The target is protein PET54 from Saccharomyces cerevisiae.

Target sequence: MKASSKAIKLVLDHLKSTGRVLGSVESGNSATISEKTASVNKQQQLQEKKPSVLQYRSYNPYLVKEDFLSILPENLYKKRGQFTNELDFQLMKVRDPKYFQFKDQYYLFFNDYNSLTEYIKLTKHSRINKIRVKMTPLAQPLPTLLTKLQRYSKNLYNAFRSSEQYFEGLNEKVDVSGEFTTNQLRSILDSVEEIENKSVLVWNIPTKLRSHDILNYFWFYNIRSSFKIYWDDEMKRNLRFISFENSHDAYRFKRNYHGLLAKELLTLSEKGDAADYSLEMDDSKILIEHLSE

Starting minibinder: SDEVRELLFRARWLLATAMWLIANAEELADQGDYEEAIRLFNEALMILEKALDLLDQARKKAEELGDPSLAEKIRDEMKEAREHLELAEERIQRAEQKLKEK

The two are predicted to dock like this:
Amino acid sequence: MKASSKAIKLVLDHLKSTGRVLGSVESGNSATISEKTASVNKQQQLQEKKPSVLQYRSYNPYLVKEDFLSILPENLYKKRGQFTNELDFQLMKVRDPKYFQFKDQYYLFFNDYNSLTEYIKLTKHSRINKIRVKMTPLAQPLPTLLTKLQRYSKNLYNAFRSSEQYFEGLNEKVDVSGEFTTNQLRSILDSVEEIENKSVLVWNIPTKLRSHDILNYFWFYNIRSSFKIYWDDEMKRNLRFISFENSHDAYRFKRNYHGLLAKELLTLSEKGDAADYSLEMDDSKILIEHLSE
Amino acid sequence: SDEVRELLFRARWLLATAMWLIANAEELADQGDYEEAIRLFNEALMILEKALDLLDQARKKAEELGDPSLAEKIRDEMKEAREHLELAEERIQRAEQKLKEK
């Protein structure tokens, strides 16, 4: 059955008021005794329910929904824009909740468990890129999955807004309030996808370039946030998170700079014509991962 | 303990970075840019070797702390990392052979 309209309203109001702060900072989730009794029975049923989610482990970070649709029998697979609702799913690339790096696995979120089971049966002997498909139902209860996804979503939303919010929010407790429903799960996934569409991870931007340098060099990309999210001094590797006001600029940024030599980035910038030669890296390439791809 | 956690965190970050380098190197090799593919594969190898060293340190400390379940999980991660290292080495040899055929 559909999620409680009270639970949906709680999630939506929280998202609107704070721009996607997960774990609901409002302590209004306490229930009256009669609501508590009815809510406890409902929560127990939902908490014991397995989510309709398949896990697929793969080192290939480039898989898209079409890769998982194309292995279905041809009579069930339809051309773009039309697909049977019984086997429809949302695809999510699983990422580290702190640094957003791909974790060599994908989640397929189905509408119900029967659809999940049918997908397994239909794809049991299929291959993606010549690798035998092994789809495993996720064993976690729905509340546990929701908490993990809310941690990721909160960290991502904070990073989207600013480095300050990201770092301040890293260790804040994630408080999942209200009912644990599949509609709540879908709301989280949609919000995550919206932010992921506007965000990239970038390896090997010279560590001496600060956030204002990045904003100055890329002034026409409508960058919302840019900061070094992690760095390793010994290995001379860093990871920068960059978010954009729109997805077009995120895709355009990757298209234009992925694979560029770090020293060539300085040369291409007019602001770098007096560039300090000490900012030259070895022959490292700028590598860009768009979070929604 | 905090020490094992920090070692694992750094190792896993390096592993993810290396896998991203490998994915990009594979695309370059598919496009016939073998020289750049070899550069990225070698960079990934260097990072994988460091990640394995950190995982080994974490495994030893987990054993010292009496957590054999954690130590076994780390061994599994190390096995996967070694498989990627061996694959990258194979890819370098194949790309070097392709360059010589030009």

All structures and binding outcomes here are computational estimates, and none has been measured.

The first step pairs M46I with H84R, which seems to improve predicted binding. Position 46, in helix 2, only grazes target M235 with either side chain. In helix 3, R84 keeps histidine's packing against target Y59 and trades the hydrogen bond to it for a salt bridge with target D104. The charge pair may explain the gain, but neither replacement is tried alone. This variant becomes the template, the best design so far, on which the next step builds.

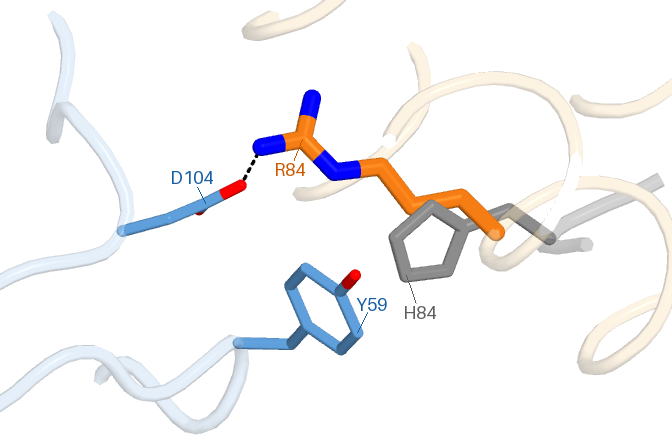
H84R beside target Y59 and D104, with the old side chain in gray, the new one in orange and target residues in blue. Each close-up shows one of several predicted models, with close polar atoms joined by dashes; the text counts only contacts that most of the models share.

Scoring W13Y, in helix 1, suggests roughly unchanged predicted binding. Like tryptophan, tyrosine lies against target Y99, Q101, Y230 and L239 and hydrogen bonds to the Q101 backbone. It gives up target R237 and N238 and a second hydrogen bond to Q101, apparently at little net cost. The template keeps W13.

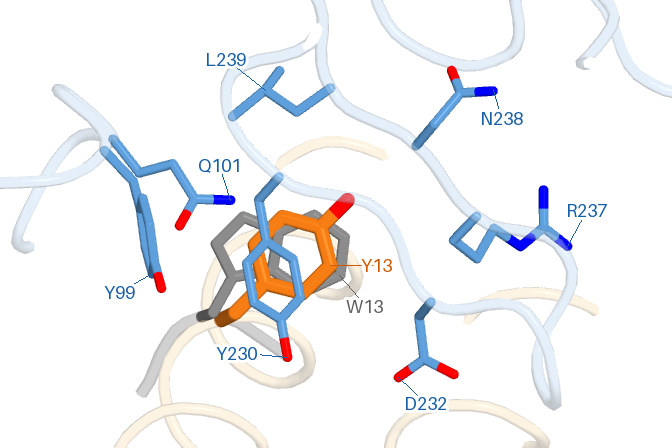
W13Y among target Y99, Q101, Y230, R237, N238 and L239.

K50H is evaluated next and greatly weakens modelled binding. From helix 2, K50 forms a salt bridge with target E234 and rests against E234 and M235. Histidine is shorter and mostly uncharged, so it probably cannot maintain that pairing. The variant has no reliable placement on the target and is dropped.

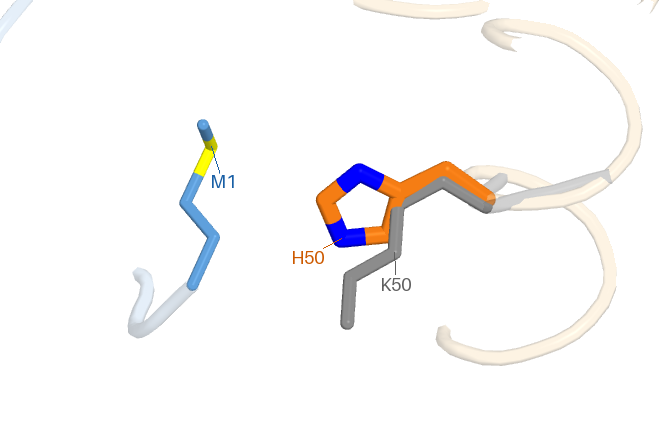
K50H, with the old binder laid onto the new pose and target M1 drawn.

W13V appears to hurt predicted binding badly. A small, branched valine presumably cannot span the surface that tryptophan covers between target Y99, Y230 and L239, although the new pose is too uncertain to confirm this. The template is unchanged.

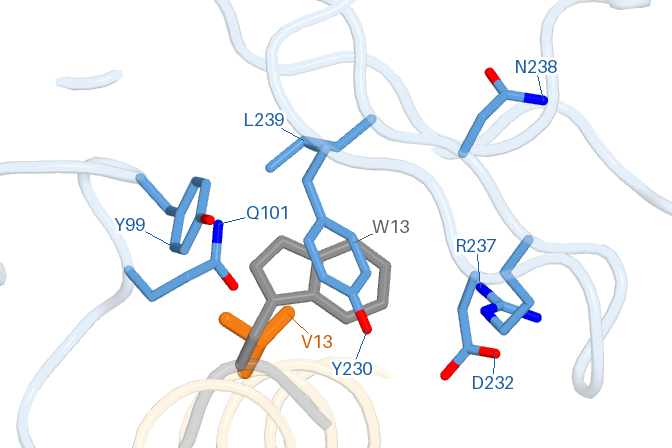
W13V with target Y99, Q101, Y230, L239 and their neighbours.

Scoring W13F points to slightly better computed binding. Phenylalanine retains the packing with target Y99, Q101, Y230 and L239 and the backbone hydrogen bond with Q101, while shedding the same contacts as tyrosine. Taken together, the variants suggest that this position needs an aromatic side chain and that one ring is enough. The contacts do not explain phenylalanine's small edge. F13 enters the template.

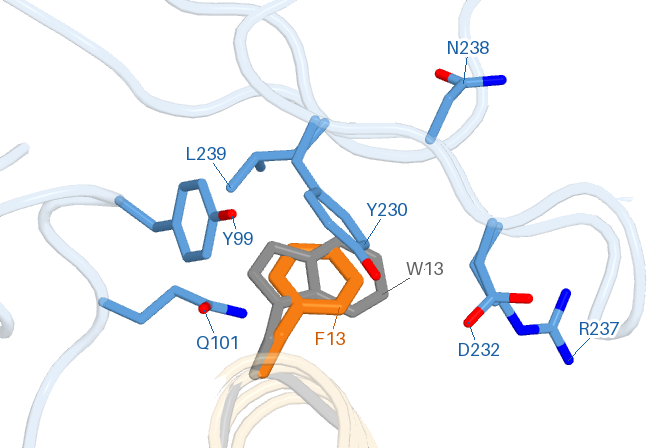
W13F among target Y99, Q101, Y230, R237, N238 and L239.

Binding is then evaluated for T17V, which is predicted to be far worse. T17, in helix 1, hydrogen bonds to target Q101 and W203. Valine is similar in shape and still touches W203, but has no hydroxyl to make either bond. Binder F13 also loses its backbone bond with target Q101, and binder W20 loses contact with target P61 and Y62, so the hydroxyl may help seat the whole helix. T17 stays.

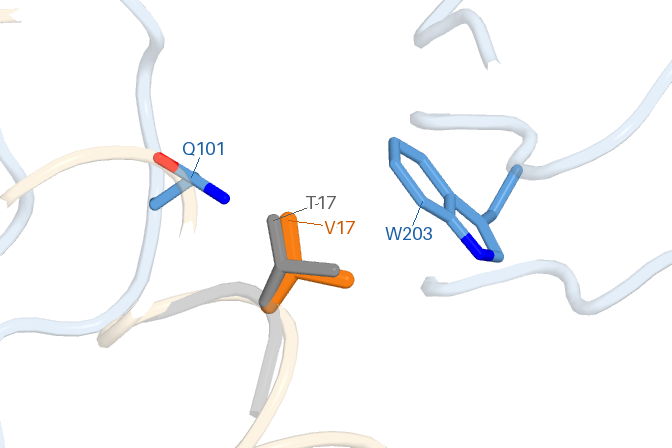
T17V beside target Q101 and W203.

R10Q looks very damaging to modelled binding. R10, in helix 1, forms salt bridges with both D232 and E234 of the target. Neutral glutamine can form neither, which is the likely cause, though no dependable pose emerges for the variant. The template retains R10.

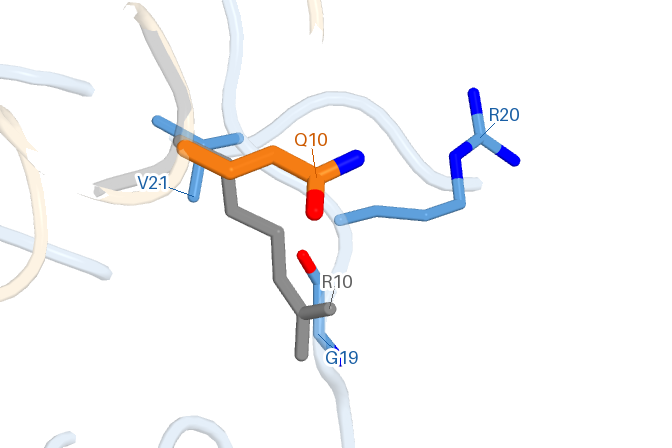
R10Q, with the old binder superimposed on the new pose and target G19, R20 and V21 drawn.

Scoring F9Y together with L87W suggests about the same predicted binding. In helix 1, F9 only brushes target K98 and Y99, whereas Y9 settles against K98. In helix 3, W87 leans on target Y59 just as leucine does. Small additions elsewhere, including a hydrogen bond from binder R39 to the backbone of target D283, bring no clear benefit. Neither replacement is carried forward.

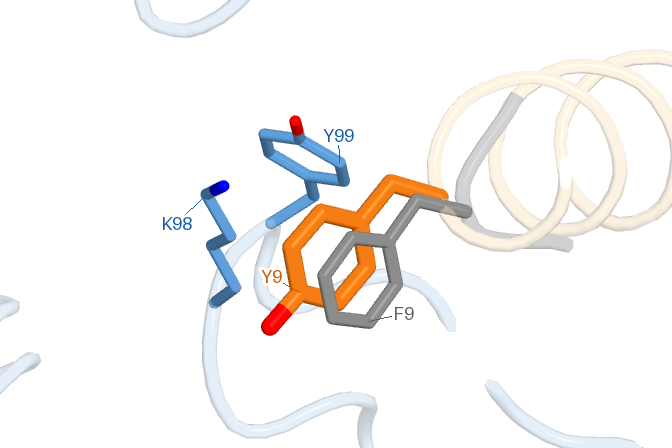
F9Y beside target K98 and Y99.

The next step evaluates F9N with K50I, and computed binding falls sharply. The complex is too uncertain for its contacts to be read. Asparagine removes a lightly engaged ring, while isoleucine removes the charge that pairs with target E234. Losing that charge would fit the K50H result, but the two replacements cannot be separated here. Both are dropped.

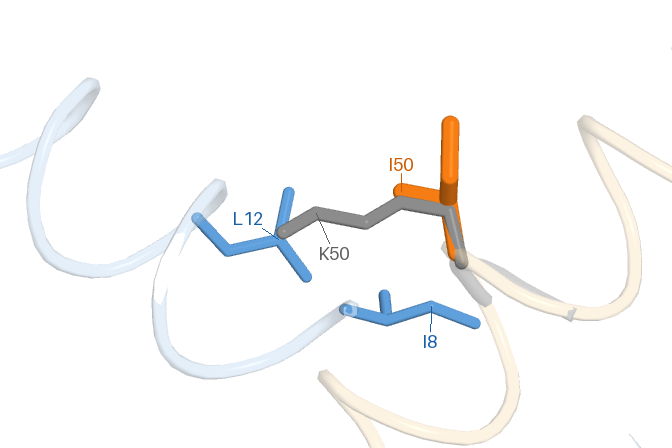
K50I, with the old binder laid onto the new pose and target I8 and L12 drawn.

F9W combined with A16F seems to help predicted binding. Where F9 merely skims a target loop, W9 lies along its D96, P97, K98 and Y99. Two turns along helix 1, F16 keeps alanine's contact with target Q101 and also reaches K103. Binder L14 gains a contact with target D232. Both larger side chains plausibly bury more of the loop, though their separate shares are unknown. Both join the template.

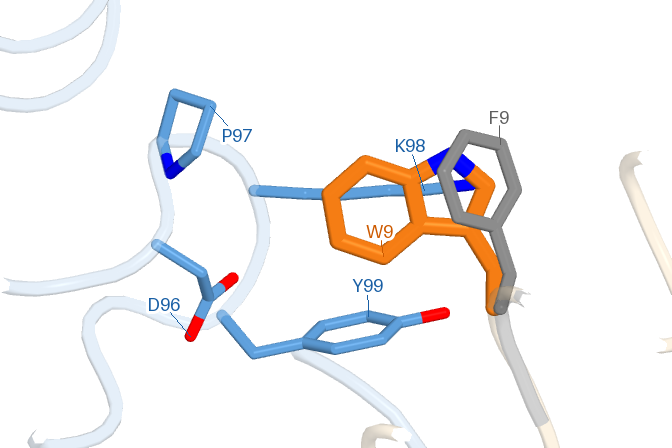
F9W beside target D96, P97, K98 and Y99.

Scoring N24R suggests much poorer modelled binding. N24, late in helix 1, hydrogen bonds to target H258. Arginine may be too long to reproduce that bond, but the variant cannot be placed with confidence. The template keeps N24.

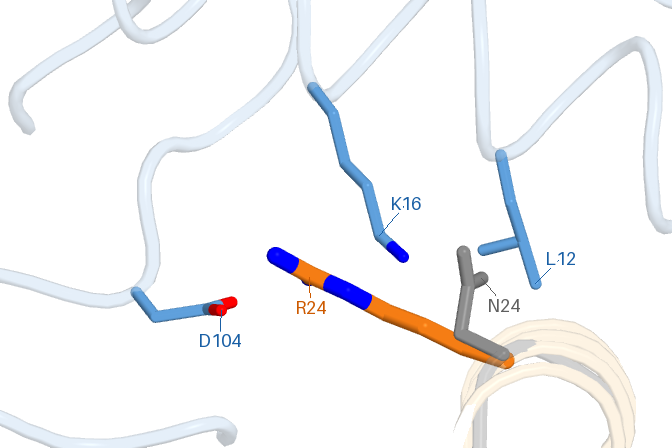
N24R, with the old binder superimposed on the new pose and target L12, K16 and D104 drawn.

N24D, evaluated at the same position, also lowers predicted binding steeply and leaves the pose in doubt. Aspartate is about the size of asparagine, so bulk cannot account for both results. The site by target H258 may prefer a neutral amide, able to donate and accept hydrogen bonds, to a charge of either sign. N24 stays again.

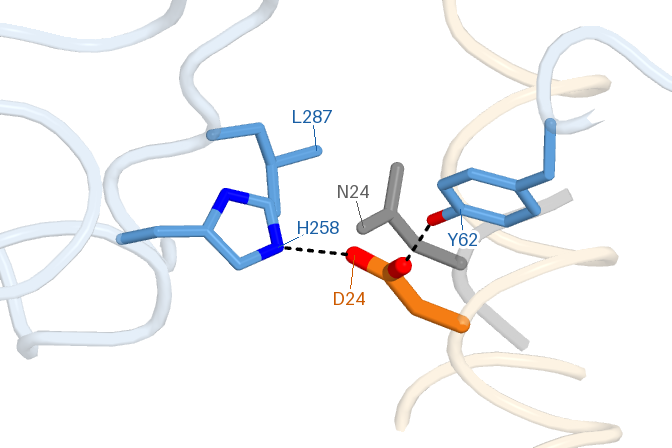
N24D with target Y62, H258 and L287.

R84M appears to cost a great deal of computed binding. Methionine still rests on target Y59 but loses the salt bridge with D104. Other contacts shift too: binder M19 now touches target D104, while binder W9 loses target Y99 and binder T17 loses its bond to target W203. This single replacement suggests that arginine's charge matters beyond its packing, and R84 is kept.

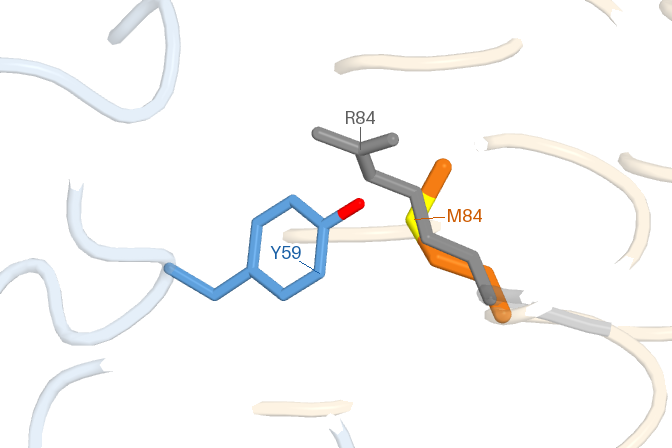
R84M, with the old binder laid onto the new pose and target Y59 drawn.

Scoring M19Q indicates far weaker predicted binding. In the template, M19 of helix 1 sits against target Y59, as do binder R84 and L87. Glutamine is similar in length but polar, and may suit that ring poorly. With no trustworthy pose, this remains an inference. M19 stays.

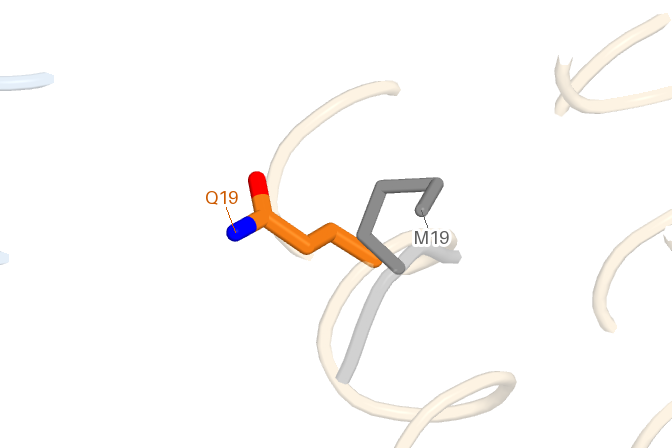
M19Q, with the old binder superimposed on the new pose.

The best design overall is the template carrying F9W, W13F, A16F, M46I and H84R. Its interface is modelled with confidence, and it is predicted to bind far better than the starting minibinder.

Final sequence: SDEVRELLWRARFLLFTAMWLIANAEELADQGDYEEAIRLFNEALIILEKALDLLDQARKKAEELGDPSLAEKIRDEMKEARERLELAEERIQRAEQKLKEK

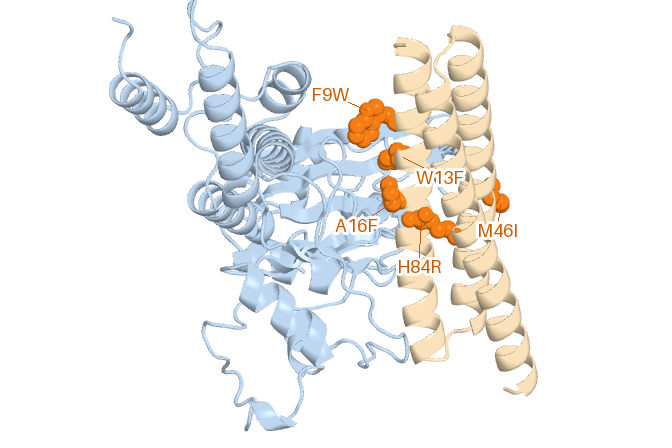
The whole final complex, with the target in pale blue, the binder in pale orange and the side chains that differ from the start as orange spheres.

Against PET54, the predictions favor an interface carried mainly by an aromatic face on helix 1. Binder position 13 needs a ring against target Y99, Y230 and L239, with phenylalanine slightly ahead. Binder W9 and F16, favored as a pair, cover the target loop from D96 to K103, and hydrophobic M19 meets target Y59. Binder W20 spans target P61, Y62, W203 and L287 to E289, although no replacement tests it.

Around that face, the predictions favor specific polar partners: a hydroxyl at binder position 17 for target Q101 and W203, and a neutral amide at 24 for target H258. They also favor long, positive side chains opposite the target's acids, with binder R10 facing D232 and E234, binder K50 facing E234, and binder R84 facing D104. The changes to avoid are removing those charges, shrinking position 13 to valine, losing the hydroxyl at 17, putting polar glutamine at 19 and placing a charge at 24.